User: I want to learn what makes a nanobody (VHH) a better binder for a bacterial CopG family transcriptional regulator. The chain may be only one domain of it.
Target sequence: MGERKFKQSDYMSLQLMEIESFRMALSHQSEENVSFQDAVVLWIAQGYADEFRTQYMKNKGEAEPATA
Starting nanobody sequence: QVQLVESGGGPVEAGGSLRLSCAASGRTSDIDAMAWFRQAPGKEREFLSVLRSWSGFPSIADSVKGRFTMSRDPAKITVYLQMNGLKPEDTAVYYCAATTRRSENLLYSPEDYDDWGQGTQVTVSS

In silico complex, binder last:
Amino acid sequence: MGERKFKQSDYMSLQLMEIESFRMALSHQSEENVSFQDAVVLWIAQGYADEFRTQYMKNKGEAEPATA
Amino acid sequence: QVQLVESGGGPVEAGGSLRLSCAASGRTSDIDAMAWFRQAPGKEREFLSVLRSWSGFPSIADSVKGRFTMSRDPAKITVYLQMNGLKPEDTAVYYCAATTRRSENLLYSPEDYDDWGQGTQVTVSS
């Protein structure tokens, strides 16, 4: 089916790009290479995962899907 | 220290658009985030949007979702606020803010920011 219209794949790819940018910033700040796995742990712990979801819903979603 | 200068404000008719700019200078390599706030007469300073230095994905306040967007130039020292569908209630002084402190919070509060511009007036007439 149309991958460009697949909201889930866009969500995953955009978030992975954000986490990689975050990882690079962490590595620069610490002057050590931060692994992607460690960056993911921090991404979740610092609330960025929740914030990304909230903002993605504002920009891509229109109504709450819980209208069942 | 970071110096911030807003521009692009002015009078505009309801339904119109404006693009605000905020140019940063000084120790700009230390900036962790830049944000837009506004303060209408008699009201508290209101969060509008924020963009972290490492992020390409701004956080936008619910009150302006769909009308305002935030962006950054490739050099990451100038941020923009595109304002569409302006209403008289958008009349306010618009402020740019920056922080060099990494924080675990979402950066929605004025207290999160160390440096502020002097503001640019936006006046939306009916």
How does the starting design sit on the target?

Expert: In the model, CDR2 does much of the work. The binder's Trp54 lies among the target's Ser21, Phe22, Ala25, Trp43 and Tyr48, with Arg52 also against Tyr48. Ser55 hydrogen-bonds to the target's Glu18, as does the backbone of Gly56. Phe57 rests on Glu18, Phe52, Gln55 and Tyr56, while Ser59 hydrogen-bonds to Glu51. At the edge, the binder's Asp62 forms a salt bridge with the target's Lys58.

CDR3 adds Arg102 against Gln29, Glu104 against Gln46, Leu106 against Glu51, and a hydrogen bond from Tyr108 to Glu51. Residues are numbered sequentially along each chain, not by an antibody scheme. Both the structures and the verdicts on binding are computed, not measured in a laboratory. Each candidate is compared with the parent, the best design so far.

User: Take two CDR3 changes together, Ser103→Glu and Leu106→Arg. What happens?

Expert: Predicted affinity stays about level, so the starting design remains the parent. Residue 103 is only marginally near the target's Tyr48, before and after. At 106, leucine's contact with Glu51 becomes a salt bridge from arginine. The opposite charges suit each other, but the new pairing brings no overall predicted gain, perhaps because it merely replaces a contact that already serves.

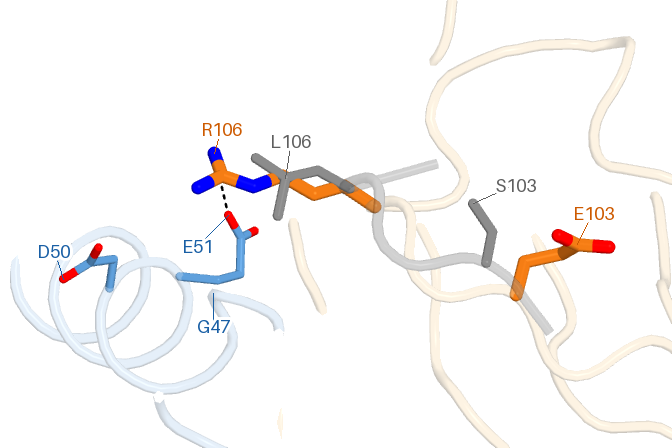
Ser103→Glu and Leu106→Arg near the target's Gly47, Asp50 and Glu51, with old side chains in gray, new ones in orange and target residues in blue. Here and below, any dashes link polar atoms that lie close in one sampled model; the description keeps to bonds found in a majority of the models.

User: Now CDR2: Arg52→Gln with Pro58→Glu, on the same parent?

Expert: This candidate is a far poorer predicted binder, and the parent stays. In the parent, Arg52 lies against the target's Tyr48, and Pro58 sits loosely by Gln55. With both changes, the model finds no placement it trusts, so there are no new contacts to interpret. Glutamine is shorter than arginine and lacks its charge, which may weaken the hold near Tyr48, but the pair can't show which change does the harm.

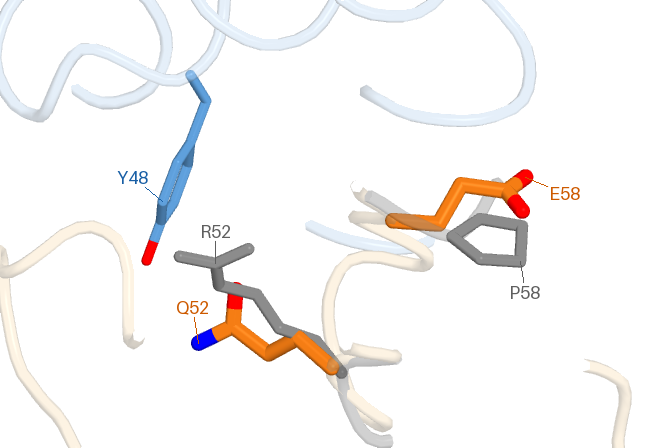
Arg52→Gln and Pro58→Glu laid onto the parent's pose, with the target's Tyr48.

User: What about Ser103→Arg alone?

Expert: It is predicted to boost binding, so the design with Arg103 becomes the parent. The contacts explain little: Arg103, like the serine before it, has only a marginal approach to the target's Tyr48. The one listed gain is next door, where the binder's Arg102 now also touches Leu26. Whether that accounts for the improvement is unclear.

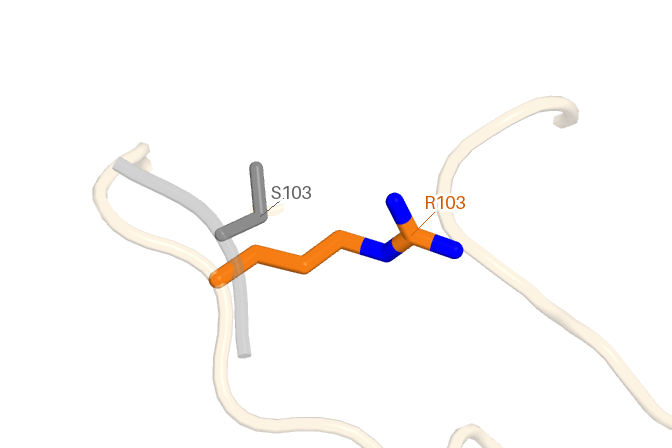
Ser103→Arg in CDR3, with no target residue close enough to be drawn.

User: With Arg103 in place, try Glu104→Leu.

Expert: Predicted affinity barely moves, and the parent keeps Glu104. Glutamate touches the target's Gln46; leucine keeps that contact and adds Phe22, a greasy partner for a greasy side chain. Elsewhere, though, Arg52 loses Tyr48, and Arg102 loses both its contact with Leu26 and a hydrogen bond to Gln29. The local gain may be offset by those losses.

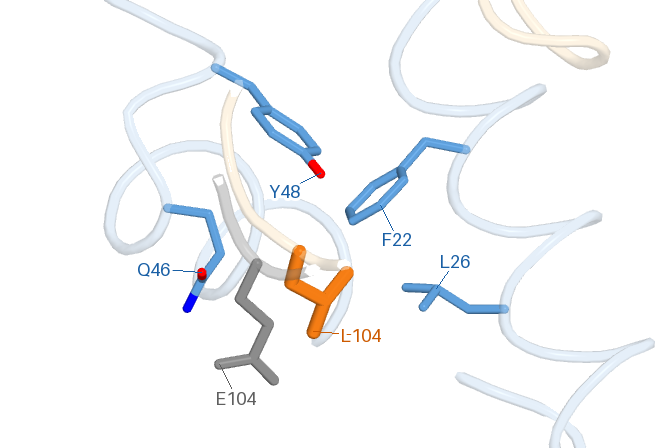
Glu104→Leu near the target's Phe22, Leu26, Gln46 and Tyr48.

User: And the same Glu104→Leu combined with Gly56→Glu?

Expert: This pair is a better predicted binder, and both changes pass into the parent. Leu104 again touches Phe22 and Gln46. Residue 56 still hydrogen-bonds to the target's Glu18 through its backbone, so that link doesn't depend on the new side chain. Phe57 gains Leu14 but gives up Gln55, Arg52 again loses Tyr48, and Arg102 loses a hydrogen bond to Gln46.

Since Glu104→Leu alone is about neutral on the same parent, Glu56 probably supplies the difference, at least alongside Leu104. How it does so isn't obvious from these contacts.

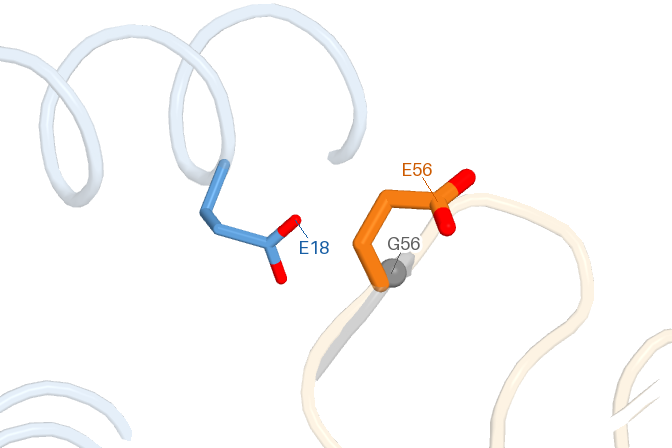
Gly56→Glu near the target's Glu18.

User: From this new parent, consider Trp54→Leu together with Arg101→Tyr.

Expert: Predicted affinity decreases sharply, and the parent is kept. Trp54 touches five target residues: Ser21, Phe22, Ala25, Trp43 and Tyr48. Arg101 has no steady contact to lose. The changed design has no reliable predicted pose. Leucine is greasy but much smaller than tryptophan, so it probably fills less of that site, though Tyr101 could also contribute to the drop.

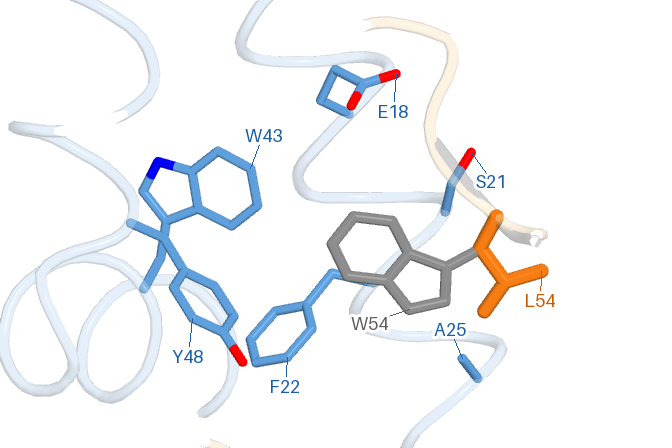
Trp54→Leu laid onto the parent's pose, with the target's Glu18, Ser21, Phe22, Ala25, Trp43 and Tyr48.

User: Does Leu104→Phe, on its own, suit the target's Phe22?

Expert: It is predicted to diminish binding, so Leu104 stays in the parent. Phe104 still reaches Phe22 and Gln46 and even adds Leu26, so a count of neighbors would point the other way. The larger ring may fit less comfortably than leucine, but the contacts don't demonstrate it.

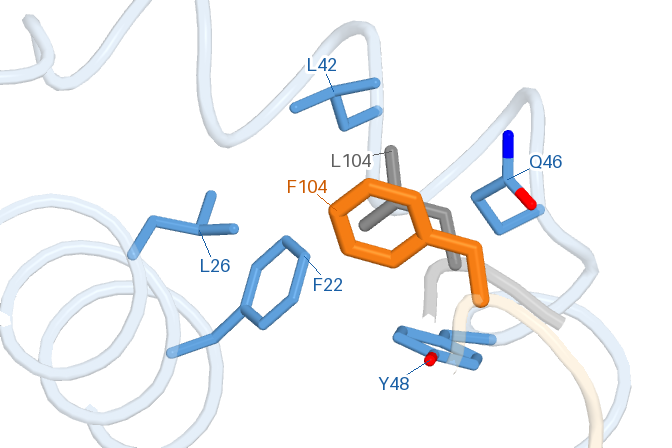
Leu104→Phe near the target's Phe22, Leu26, Leu42, Gln46 and Tyr48.

User: Next, Arg102→His with Tyr108→Arg?

Expert: Together they make a better predicted binder, and both join the parent. Arg102 rests on the target's Leu26 and Gln29; His102 gives up Leu26 but both touches and hydrogen-bonds to Gln29. At 108, tyrosine's hydrogen bond to Glu51 is replaced by a salt bridge from arginine, and the binder's Ser59 now touches Glu51 too. Positive charge facing the acidic Glu51 is a plausible source of the gain, but the two changes aren't separated.

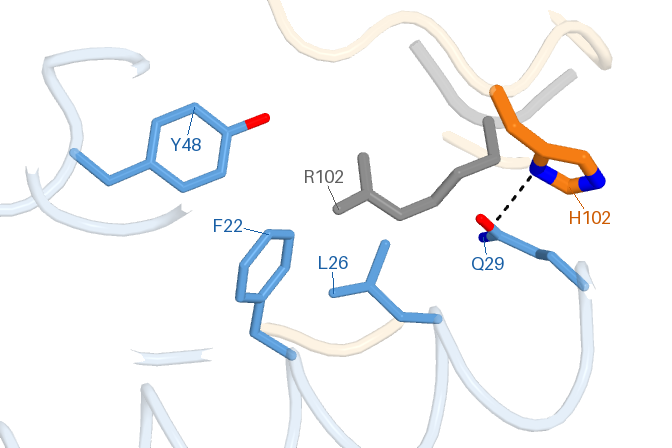
Arg102→His near the target's Phe22, Leu26, Gln29 and Tyr48.

User: Then Ser55→Asp and Pro58→Ser, on that parent?

Expert: This one is a far poorer predicted binder, and nothing carries forward. Ser55 hydrogen-bonds to the target's Glu18, and Pro58 now lies against Ala66. With the changes, no trustworthy pose emerges. Aspartate would place a negative charge near the negative Glu18, a likely source of repulsion, though the loss of Pro58 may matter as well.

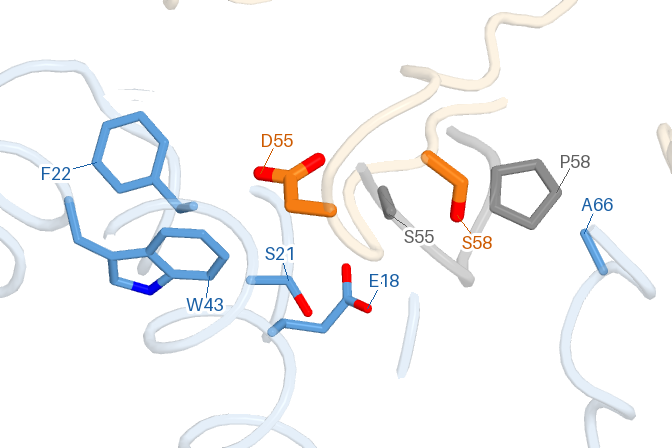
Ser55→Asp and Pro58→Ser laid onto the parent's pose, with the target's Glu18, Ser21, Phe22, Trp43 and Ala66.

User: Suppose residue 55 keeps its hydroxyl: Ser55→Thr, with Asn105→Leu in CDR3?

Expert: Predicted affinity again falls a long way, and the parent stands. Threonine could in principle still hydrogen-bond to the target's Glu18, but it is bulkier than serine, and there may be little room to spare. Asn105 has only a slight approach to Tyr48. The model gives no dependable pose, so the blame can't be divided between the two changes.

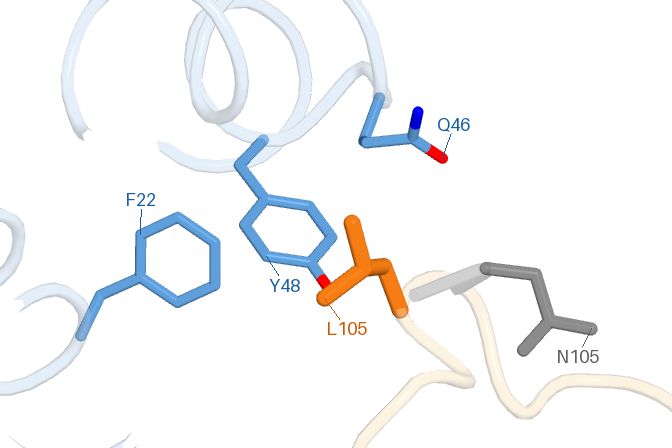
Asn105→Leu laid onto the parent's pose, with the target's Phe22, Gln46 and Tyr48.

User: What if residue 54 stays aromatic: Trp54→Phe, with Glu56→Ser?

Expert: It is predicted to diminish binding severely, so both parent residues remain. Here the new contacts can be read. Phe54 keeps Ser21, Phe22 and Trp43 but loses Ala25 and Tyr48, consistent with a ring too small to cover the whole site. Ser56 keeps the backbone hydrogen bond to Glu18 but loses the parent's contact with Pro65 and its backbone-to-backbone hydrogen bond with Ala66. Leu104 also loses a backbone hydrogen bond to Tyr48. The two changes share the blame without a clear split.

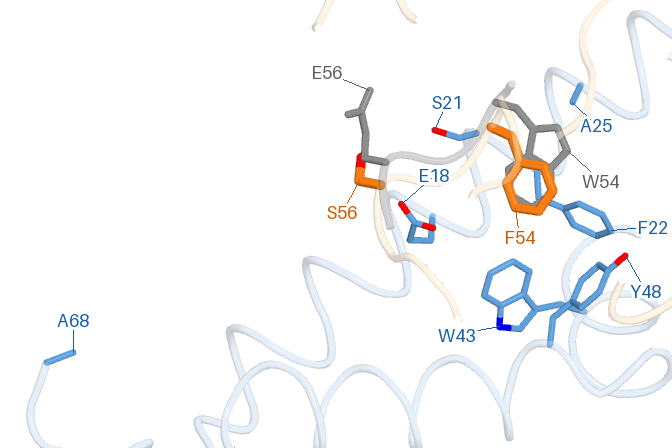
Trp54→Phe and Glu56→Ser near the target's Glu18, Ser21, Phe22, Ala25, Trp43, Tyr48 and Ala68.

User: And restoring arginine at 102, His102→Arg, along with Asn105→Tyr?

Expert: The result is a much poorer predicted binder, and the parent keeps His102 and Asn105. His102 touches and hydrogen-bonds to the target's Gln29, while Asn105 is only marginally near Tyr48. No confident placement replaces them. Arg102 is present in earlier parents, so bulky Tyr105 is a reasonable suspect, but the pair doesn't settle it.

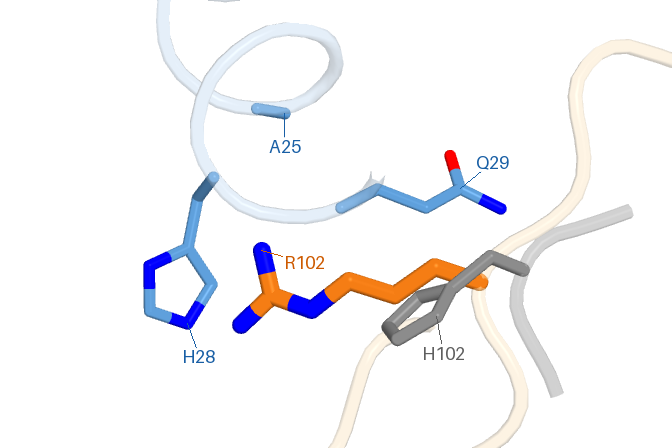
His102→Arg near the target's Ala25, His28 and Gln29.

User: How about Arg52→Tyr with Ser55→Arg?

Expert: Predicted affinity drops heavily, and the parent is unchanged. Arg52 now hydrogen-bonds to the target's Tyr48, and Ser55 to Glu18. Arg55 has the opposite charge to Glu18, which sounds favorable, yet the model can't place this candidate confidently. Arginine is far larger than serine, so crowding may outweigh any attraction, and the loss of Arg52 may add to the damage.

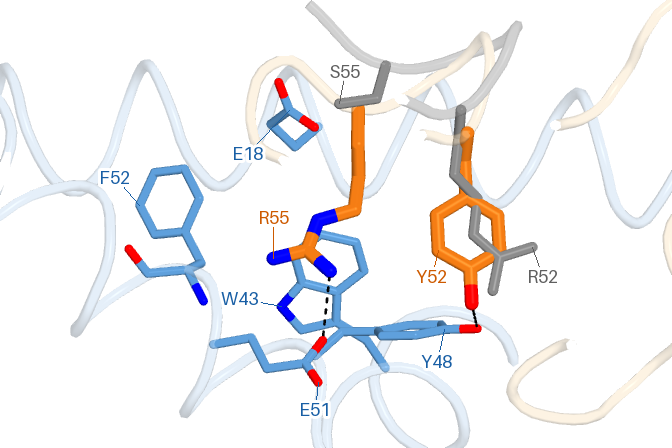
Arg52→Tyr and Ser55→Arg near the target's Glu18, Trp43, Tyr48, Glu51 and Phe52.

User: Consider a branched residue at 54: Trp54→Ile, with Ser59→Leu?

Expert: This is a far poorer predicted binder, and the parent holds. Ser59 hydrogen-bonds to the target's Glu51 and touches Gln55, while Trp54 keeps its five neighbors. Isoleucine is much smaller than tryptophan, and leucine at 59 cannot make a side-chain hydrogen bond. Either loss could matter, and without a reliable pose the two can't be weighed.

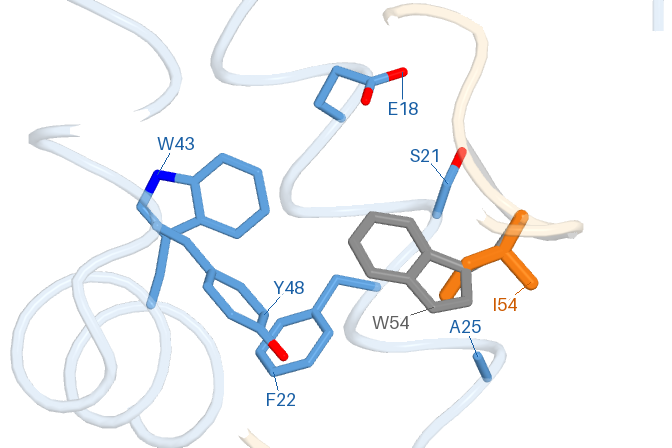
Trp54→Ile laid onto the parent's pose, with the target's Glu18, Ser21, Phe22, Ala25, Trp43 and Tyr48.

User: And Trp54→Leu again, this time with Pro58→Gln?

Expert: Binding is predicted to diminish drastically, so neither change is kept. Leucine again offers far less surface than Trp54 to the target's Phe22, Trp43 and their neighbors. Glutamine replaces the proline that rests on Ala66. The pose is again unreliable, and Pro58→Gln may share responsibility.

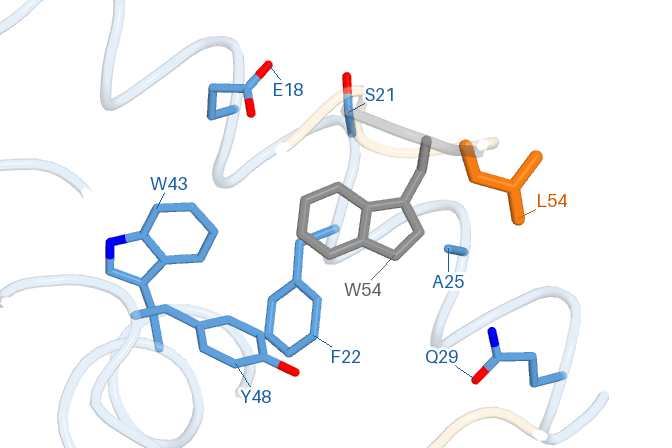
Trp54→Leu laid onto the parent's pose, with the target's Glu18, Ser21, Phe22, Ala25, Gln29, Trp43 and Tyr48.

User: What does Glu56→Gly do, paired with Leu104→Pro?

Expert: The pair is a poorer predicted binder, though not among the steepest falls, and the parent stays. Gly56 retains the backbone hydrogen bond to the target's Glu18 but loses Pro65 and Ala66. Pro104 keeps Gln46 but loses Phe22 and the backbone hydrogen bond to Tyr48. Some contacts shift: Arg52 and Phe57 gain Tyr48 and Tyr56, while Trp54 loses Tyr48 and Phe57 loses Glu18. His102 trades its hydrogen bond with Gln29 for one with Gln46. The lost contacts at 56 and 104 plausibly outweigh the gains.

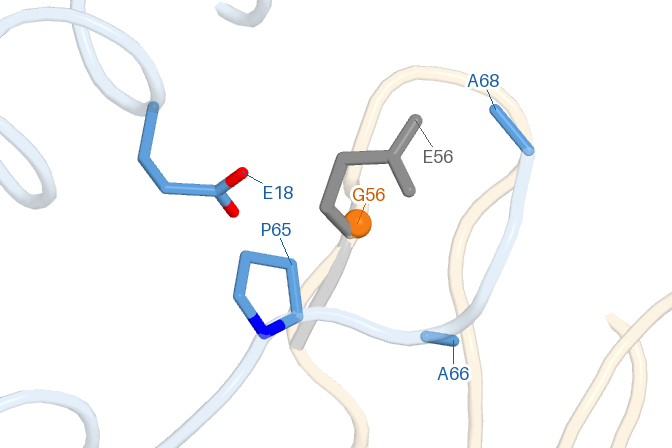
Glu56→Gly near the target's Glu18, Pro65, Ala66 and Ala68.

User: And Arg52→Phe with Pro58→His?

Expert: Predicted affinity decreases greatly, and the parent remains as it is. Phenylalanine can't replace Arg52's side-chain hydrogen bond to the target's Tyr48, and histidine takes the place of the proline against Ala66. No dependable pose shows what either new residue would do, so their effects stay entangled.

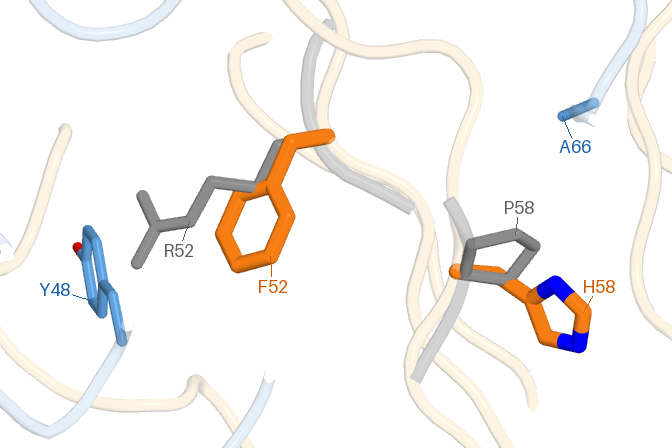
Arg52→Phe and Pro58→His laid onto the parent's pose, with the target's Tyr48 and Ala66.

User: Which design is best overall, and what does it teach?

Expert: The best is the parent carrying Gly56→Glu, Arg102→His, Ser103→Arg, Glu104→Leu and Tyr108→Arg. It is a far better predicted binder than the starting design.
Final nanobody sequence: QVQLVESGGGPVEAGGSLRLSCAASGRTSDIDAMAWFRQAPGKEREFLSVLRSWSEFPSIADSVKGRFTMSRDPAKITVYLQMNGLKPEDTAVYYCAATTRHRLNLLRSPEDYDDWGQGTQVTVSS

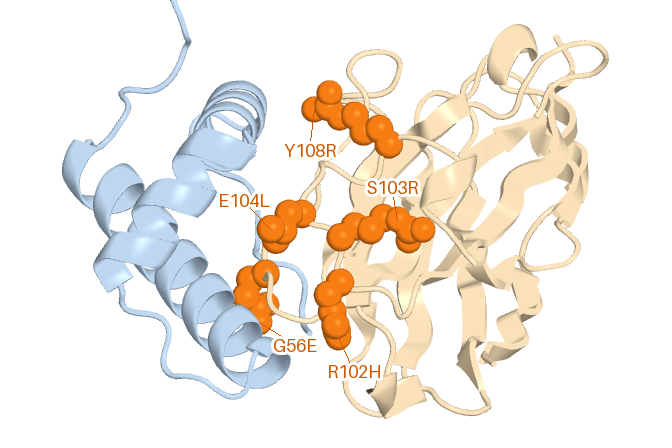
The whole final complex, with the target in pale blue, the binder in pale orange and the side chains that differ from the start as orange spheres.

User: So what does this target want from a binder?

Expert: The predictions favor a large aromatic at 54: tryptophan spans Ser21, Phe22, Ala25, Trp43 and Tyr48, and every candidate with leucine, isoleucine or phenylalanine there fares far worse. They favor small serine at 55, beside Glu18; aspartate, threonine and arginine all accompany steep losses. Arg52 and Pro58 also look worth keeping, as does Ser59 with its hydrogen bond to Glu51. Yet all these changes are tested only in pairs, so each position's own share is uncertain. Arg52's contact with Tyr48 also comes and goes, even in a candidate that improves.

At 56, glutamate looks helpful alongside Leu104. At 104, a mid-sized greasy residue suits Phe22 and Gln46: leucine outperforms phenylalanine in a direct comparison, while proline loses ground only in a pair. Arg103 helps on its own, for reasons the contacts leave open.

Near the acidic Glu51, Arg108 fits well by charge, though its gain arrives together with His102, which engages Gln29. A salt bridge alone is no guarantee, since Arg106 also makes one without a net gain when paired with Glu103. The predictions therefore favor keeping the CDR2 core intact, avoiding smaller replacements for Trp54 or bulkier ones for Ser55, and seeking improvement mainly in CDR3 and at 56.